Researcher: A phenylalanine on a helix stands out at this site, with several binder side chains gathered around it. The target is a polyketide cyclase/dehydrase from Cyanophyceae, and the binder is a nanobody, numbered sequentially along its chain.

The target sequence is: MNAAEQVTDFQLASKIAAVVNLFRSKFPDAKADMKPWANDPDTREWMDPDSIDIGFHLPGWSPRFQSRSILVQIRFYRDPLEASHRAIGIDVAGFTHQGEQWRFSTVGNWEFEGRAQPKEAIADQLREFCRQSFDLFNAETPA

The starting nanobody is: DVQLQASGGGSVQAGGSLRLSCVASQNLGFSYGFGWYRQVPGSQRERVALIVIGVTFYAGSVEGRFTISRDNAKNSIYLQMNNLKPEDSAVYYCRAERSDSYWGQGTQVTVSS

How do they meet?

Modeller: That residue is target Phe10, which is contacted by binder Leu50 and Val52 in CDR2 and Arg95 and Glu97 in CDR3. More of CDR2 lies along the same helix. All structures and outcomes here are computed predictions, not assay results.

Researcher: Binder Gly33, in CDR1, only grazes target Phe10. Is G33K harmful or helpful to the complex?

Modeller: Very harmful, by prediction. No reliable binding pose remains, perhaps because a long, positively charged side chain is hard to accommodate beside that ring.

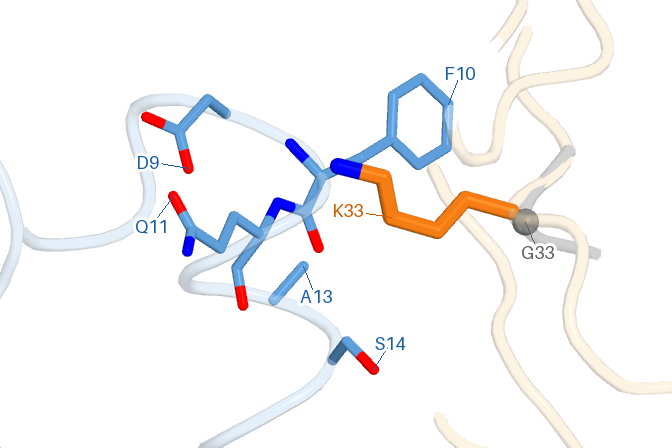
G33K is overlaid on the earlier pose near target Phe10 and Ser14, with the old residue gray, the new one orange and target residues blue. Each close-up shows one of several predicted models, with close polar atoms joined by dashes; the description keeps to bonds found in a majority of the models.

Researcher: Binder Phe57, in CDR2, rests against target Val7, Ala13, Ile16 and Met34. How does F57V compare with the starting design?

Modeller: It probably underperforms by a wide margin. The mutant cannot be placed with confidence, and valine is likely too short to fill this hydrophobic patch.

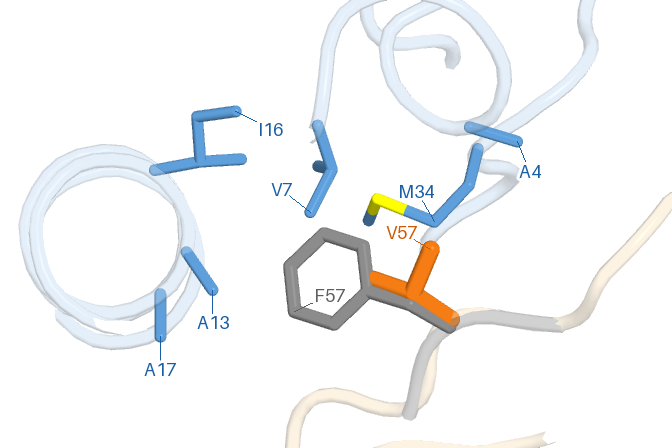
F57V is overlaid on the earlier pose among target Val7, Ala13, Ile16 and Met34.

Researcher: Binder Phe34, in CDR1, has marginal contact with target Phe10. Is the F34Y mutant a poorer binder?

Modeller: No, it is predicted to be equivalent, and the edit is not kept. Tyrosine makes the same faint contact, so its hydroxyl seems to add little.

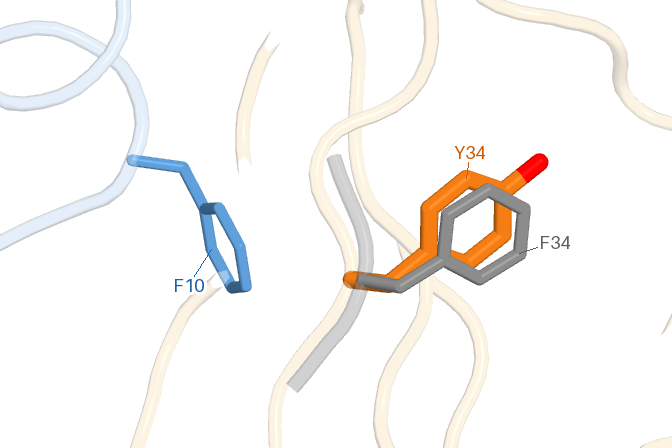
F34Y is shown beside target Phe10.

Researcher: Does F57M, which replaces the binder's ring on the patch around target Ile16, retain less affinity?

Modeller: Yes, it is expected to retain far less, and no dependable pose emerges. Methionine is hydrophobic, but its flexible chain may be a poor substitute for a flat, rigid ring.

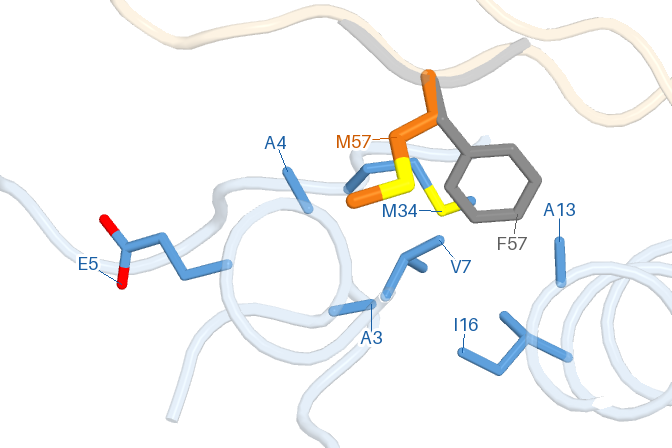
F57M is overlaid on the earlier pose near target Val7, Ile16 and Met34.

Researcher: F57Y keeps an aromatic ring for that same patch. What would you expect it to do to binding?

Modeller: Probably weaken it greatly. The pose is again uncertain, which suggests that the patch lacks either room or a hydrogen-bond partner for the hydroxyl.

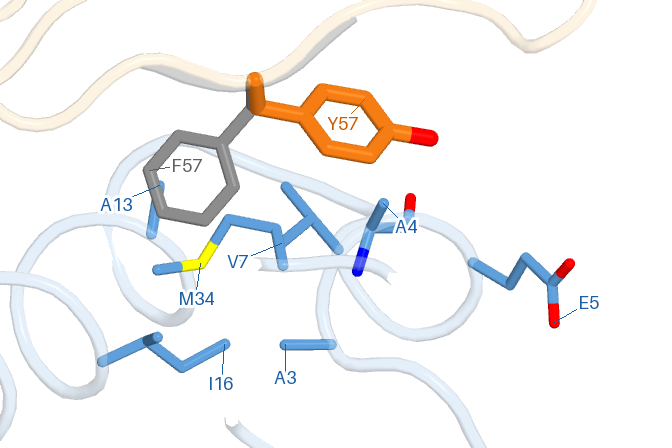
F57Y is overlaid on the earlier pose near target Val7, Ala13 and Ile16.

Researcher: Binder Val55, in CDR2, sits against target Ala17 and Val20. Does V55M harm or help?

Modeller: It is predicted to do severe harm, leaving no trustworthy pose. A compact side chain may fit against the helix where a longer one crowds it.

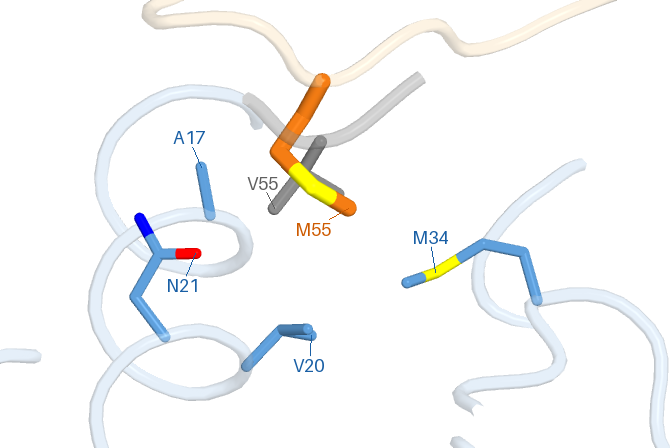
V55M is shown with target Ala17, Val20, Asn21 and Met34.

Researcher: Binder Ile53, in CDR2, touches target Ala17 and Ala18, and its backbone hydrogen-bonds to target Asn21. Evaluate I53N against the starting design.

Modeller: It probably outperforms it, and becomes the best design so far. Asparagine keeps the backbone bond but gives up the alanine contacts. A polar residue may suit this edge of the interface, though the contacts alone do not explain the gain.

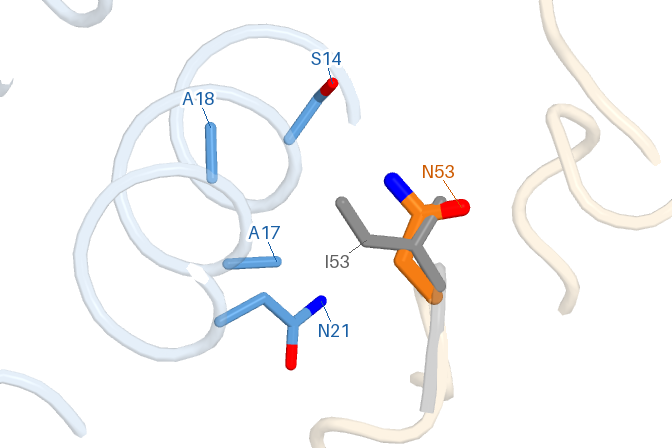
I53N is shown with target Ala17, Ala18 and Asn21.

Researcher: Neither binder Tyr32 in CDR1 nor Arg98 in CDR3 touches the target consistently. Is Y32W/R98V a poorer binder than the best design so far?

Modeller: No, it is modelled as a better one, and both edits carry forward alongside I53N. The new residues make no stable target contact either, so the cause is unclear and neither edit can take the credit alone.

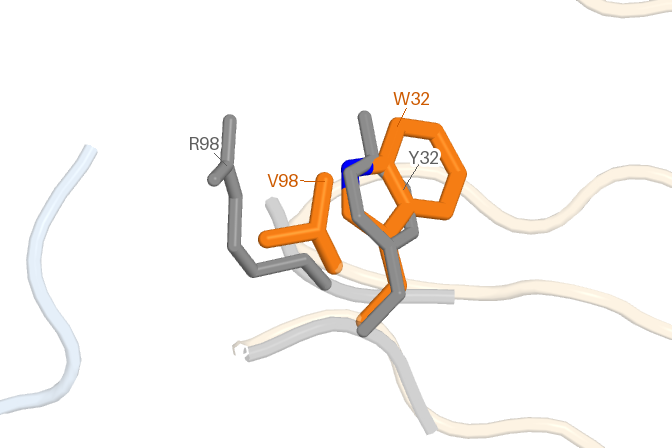
Y32W/R98V is shown with no target residue close enough to draw.

Researcher: Binder Gly35, in CDR1, just brushes target Phe10. Does G35S retain less affinity?

Modeller: Yes, far less in the prediction, with no convincing pose. There may be no space for even a small side chain here, or the local fold may depend on glycine.

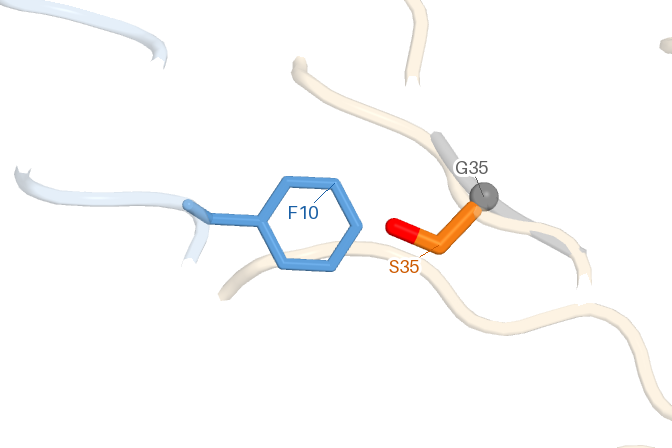
G35S is overlaid on the earlier pose beside target Phe10.

Researcher: Binder Tyr58, in CDR2, scarcely reaches target Ala4. What should Y58W do to binding strength, if anything?

Modeller: It is expected to strengthen it greatly, and joins the best design so far. Trp58 lies against target Ala4 and Met34, and its backbone hydrogen-bonds to that of Ala4. Elsewhere, binder Arg47 gains a hydrogen bond to the backbone of target Glu5, while binder Leu50 and Val55 reach target Thr8 and Met34, respectively. The larger ring plausibly helps settle the target's N-terminal stretch against the nanobody.

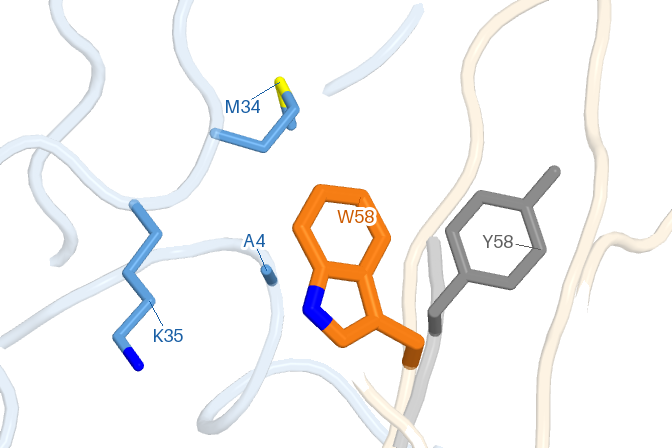
Y58W is shown with target Ala4, Met34 and Lys35.

Researcher: Back at binder Gly33, with its light touch on target Phe10, is G33E harmful or helpful?

Modeller: Neither; it is predicted to be roughly neutral, so glycine stays. Glutamate leans on Phe10 and hydrogen-bonds to target Ser14, gains perhaps offset by the cost of partly burying a charge. Since it fits, lysine's problem was probably charge or shape more than bulk alone.

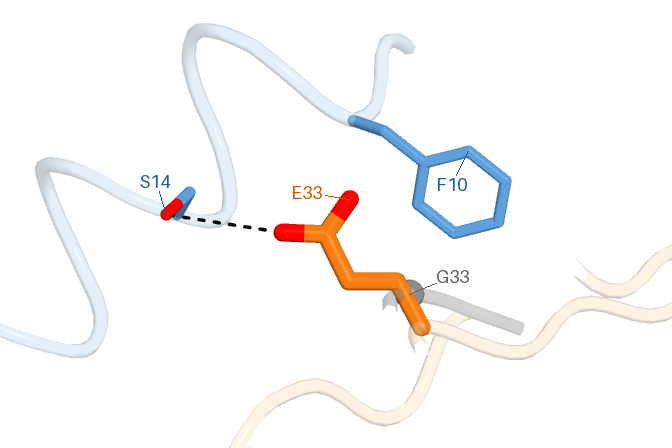
G33E is shown with target Phe10 and Ser14.

Researcher: Binder Trp58 contacts target Ala4 and Met34. How does W58L compare with the best design so far?

Modeller: It probably underperforms. Leucine hardly meets Ala4, and both the backbone bond and the Met34 contact disappear. Binder Arg47, Leu50 and Phe57 also lose their respective links to target Glu5, Thr8 and Ala4. Hydrophobicity without the broad ring seems insufficient.

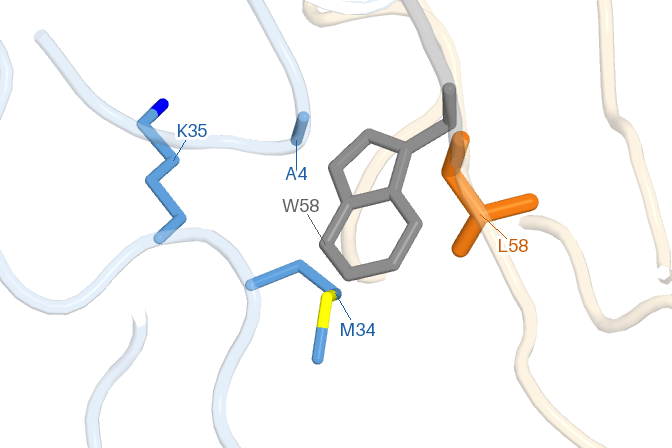
W58L is shown with target Ala4, Met34 and Lys35.

Researcher: Binder Asn53 bonds through its backbone to target Asn21, and binder Phe57 now touches target Ala4 as well as its original patch. Is N53I/F57Y a poorer binder?

Modeller: Yes, it is predicted to be much poorer, and its placement is unresolved. It reverses a helpful edit and adds one that was very damaging alone, so both may contribute, the tyrosine probably more.

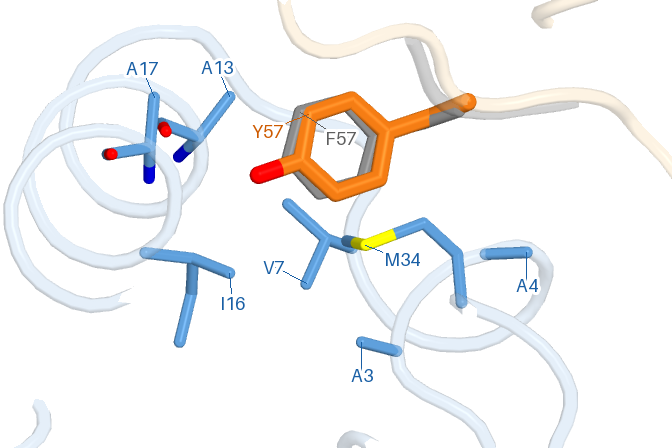
The F57Y edit is overlaid on the earlier pose near target Ala4, Val7, Ile16 and Met34.

Researcher: F57L puts leucine where the binder's ring meets target Ala4, Val7, Ala13, Ile16 and Met34. Does it retain less affinity?

Modeller: Yes, the computed loss is large, and no clear pose is found. Leucine's branched tip presumably cannot cover the surface that the ring does.

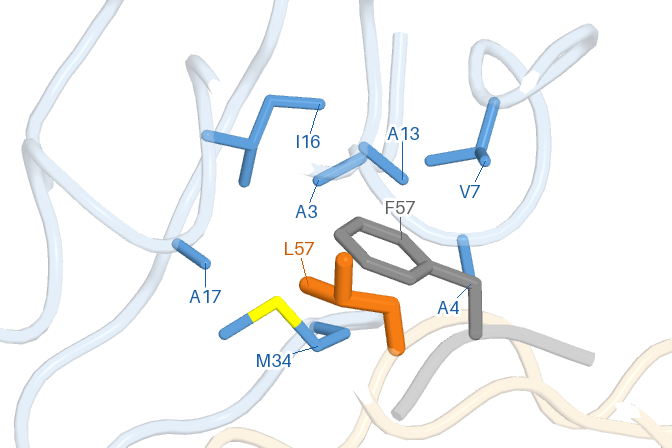
F57L is shown among target Ala4, Val7, Ala13, Ile16 and Met34.

Researcher: And what would you expect F57I to do to binding at that same patch?

Modeller: Probably weaken it sharply. Isoleucine keeps only target Val7 and Ala13. Binder Arg47 loses its bond to target Glu5, and both it and binder Leu50 lose target Thr8. Underfilling the patch seems to loosen the neighbouring interface too.

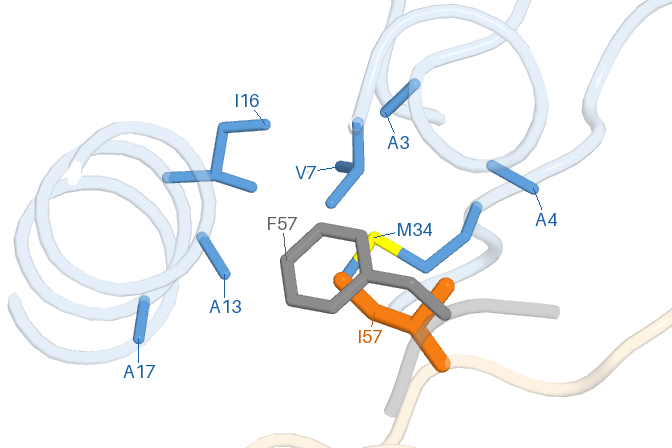
F57I is shown among target Val7, Ala13, Ile16 and Met34.

Researcher: Binder Phe34 skims target Phe10, while binder Trp58 engages target Ala4 and Met34. Is F34V/W58Y harmful or helpful?

Modeller: Harmful, by prediction. Val34 still skims Phe10, and Tyr58 only grazes Ala4. Binder Tyr37 gains a hydrogen bond to the backbone of target Thr8, but the contacts that arrived with tryptophan are lost. Its removal is the likely cause, given the earlier Y58W result, though the effect of F34V is not isolated.

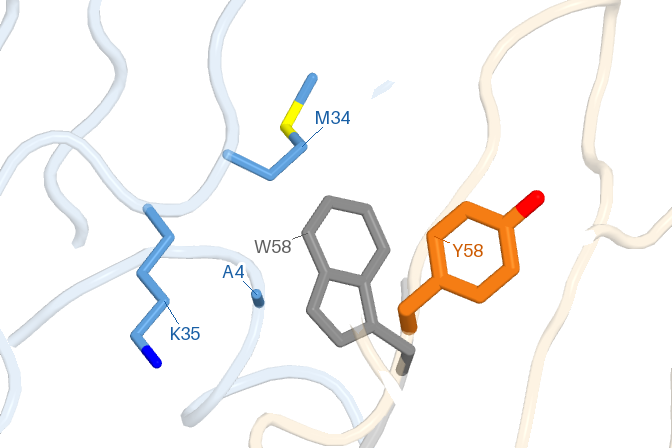
The W58Y edit is shown with target Ala4, Met34 and Lys35.

Researcher: Binder Val52 nestles against target Phe10, Ser14 and Ala17, and binder Arg95 also lies on Phe10. Evaluate V52S/R95M against the best design so far.

Modeller: It probably underperforms. Ser52 makes only faint contact with target Ala13, Ser14 and Ala17, and Met95 has no persistent partner. Thinner packing around Phe10 may be responsible, but the two edits cannot be separated.

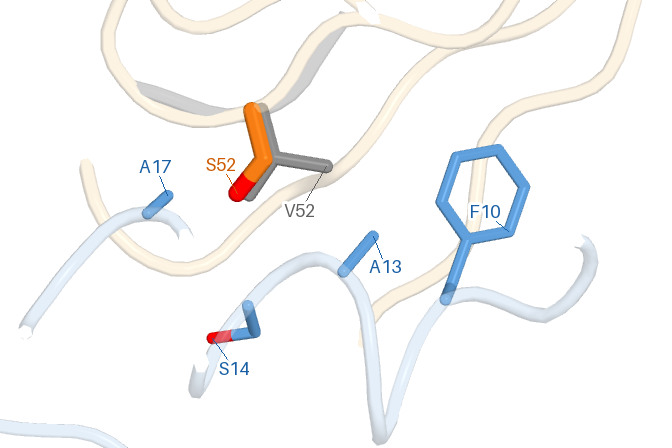
The V52S edit is shown with target Phe10, Ala13, Ser14 and Ala17.

Researcher: Binder Ser99, in CDR3, has no lasting contact with the target. Is S99E a poorer binder?

Modeller: No, it is predicted to be equivalent, and serine stays. Glutamate finds no regular partner either, which probably explains the tolerance.

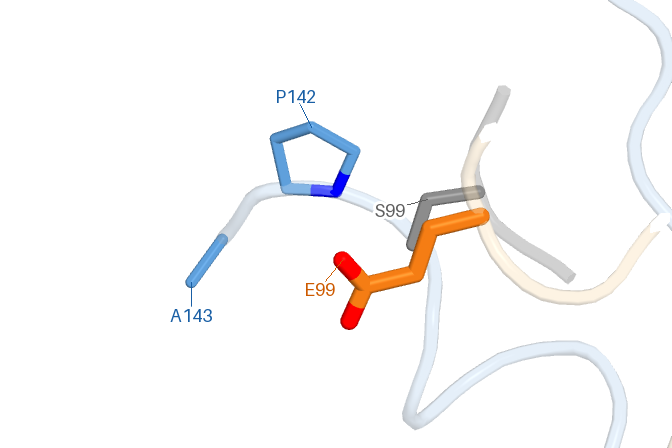
S99E is shown with target Pro142 and Ala143.

Researcher: Which design is best overall?

Modeller: The one carrying Y32W/I53N/Y58W/R98V, which is predicted to be far better than the start and has a confidently modelled interface.

Its sequence is: DVQLQASGGGSVQAGGSLRLSCVASQNLGFSWGFGWYRQVPGSQRERVALIVNGVTFWAGSVEGRFTISRDNAKNSIYLQMNNLKPEDSAVYYCRAEVSDSYWGQGTQVTVSS

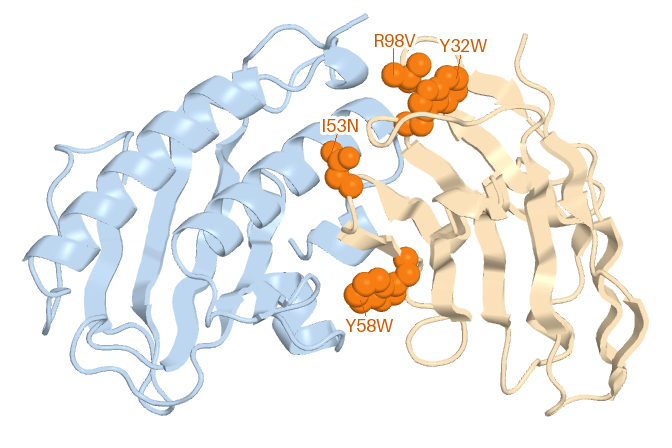
The final complex is shown with the target pale blue, the binder pale orange and side chains that differ from the start as orange spheres.

Researcher: What does this target want from a binder?

Modeller: The predictions favor a closely fitted, largely hydrophobic CDR2. Binder position 57 needs phenylalanine for the patch formed by target Ala4, Val7, Ala13, Ile16 and Met34. Position 58 does best with tryptophan, which covers target Ala4 and Met34 and comes with a backbone hydrogen bond. Compact valines at 52 and 55 suit the helix face, and asparagine is preferred to isoleucine at 53.

Around target Phe10, the favored design keeps binder Leu50, Val52, Arg95 and Glu97, with glycine at 35. In its framework, Arg47 bonds to the backbone of target Ala4, Glu5 and Val7, and Glu63 forms a salt bridge with target Lys35 despite lying near the like-charged target Glu5. No edit tests those framework residues.

On the binder, the predictions argue against aliphatic residues, methionine or tyrosine at 57, leucine or tyrosine at 58, methionine at 55, serine at 35, lysine at 33, and the combination V52S/R95M.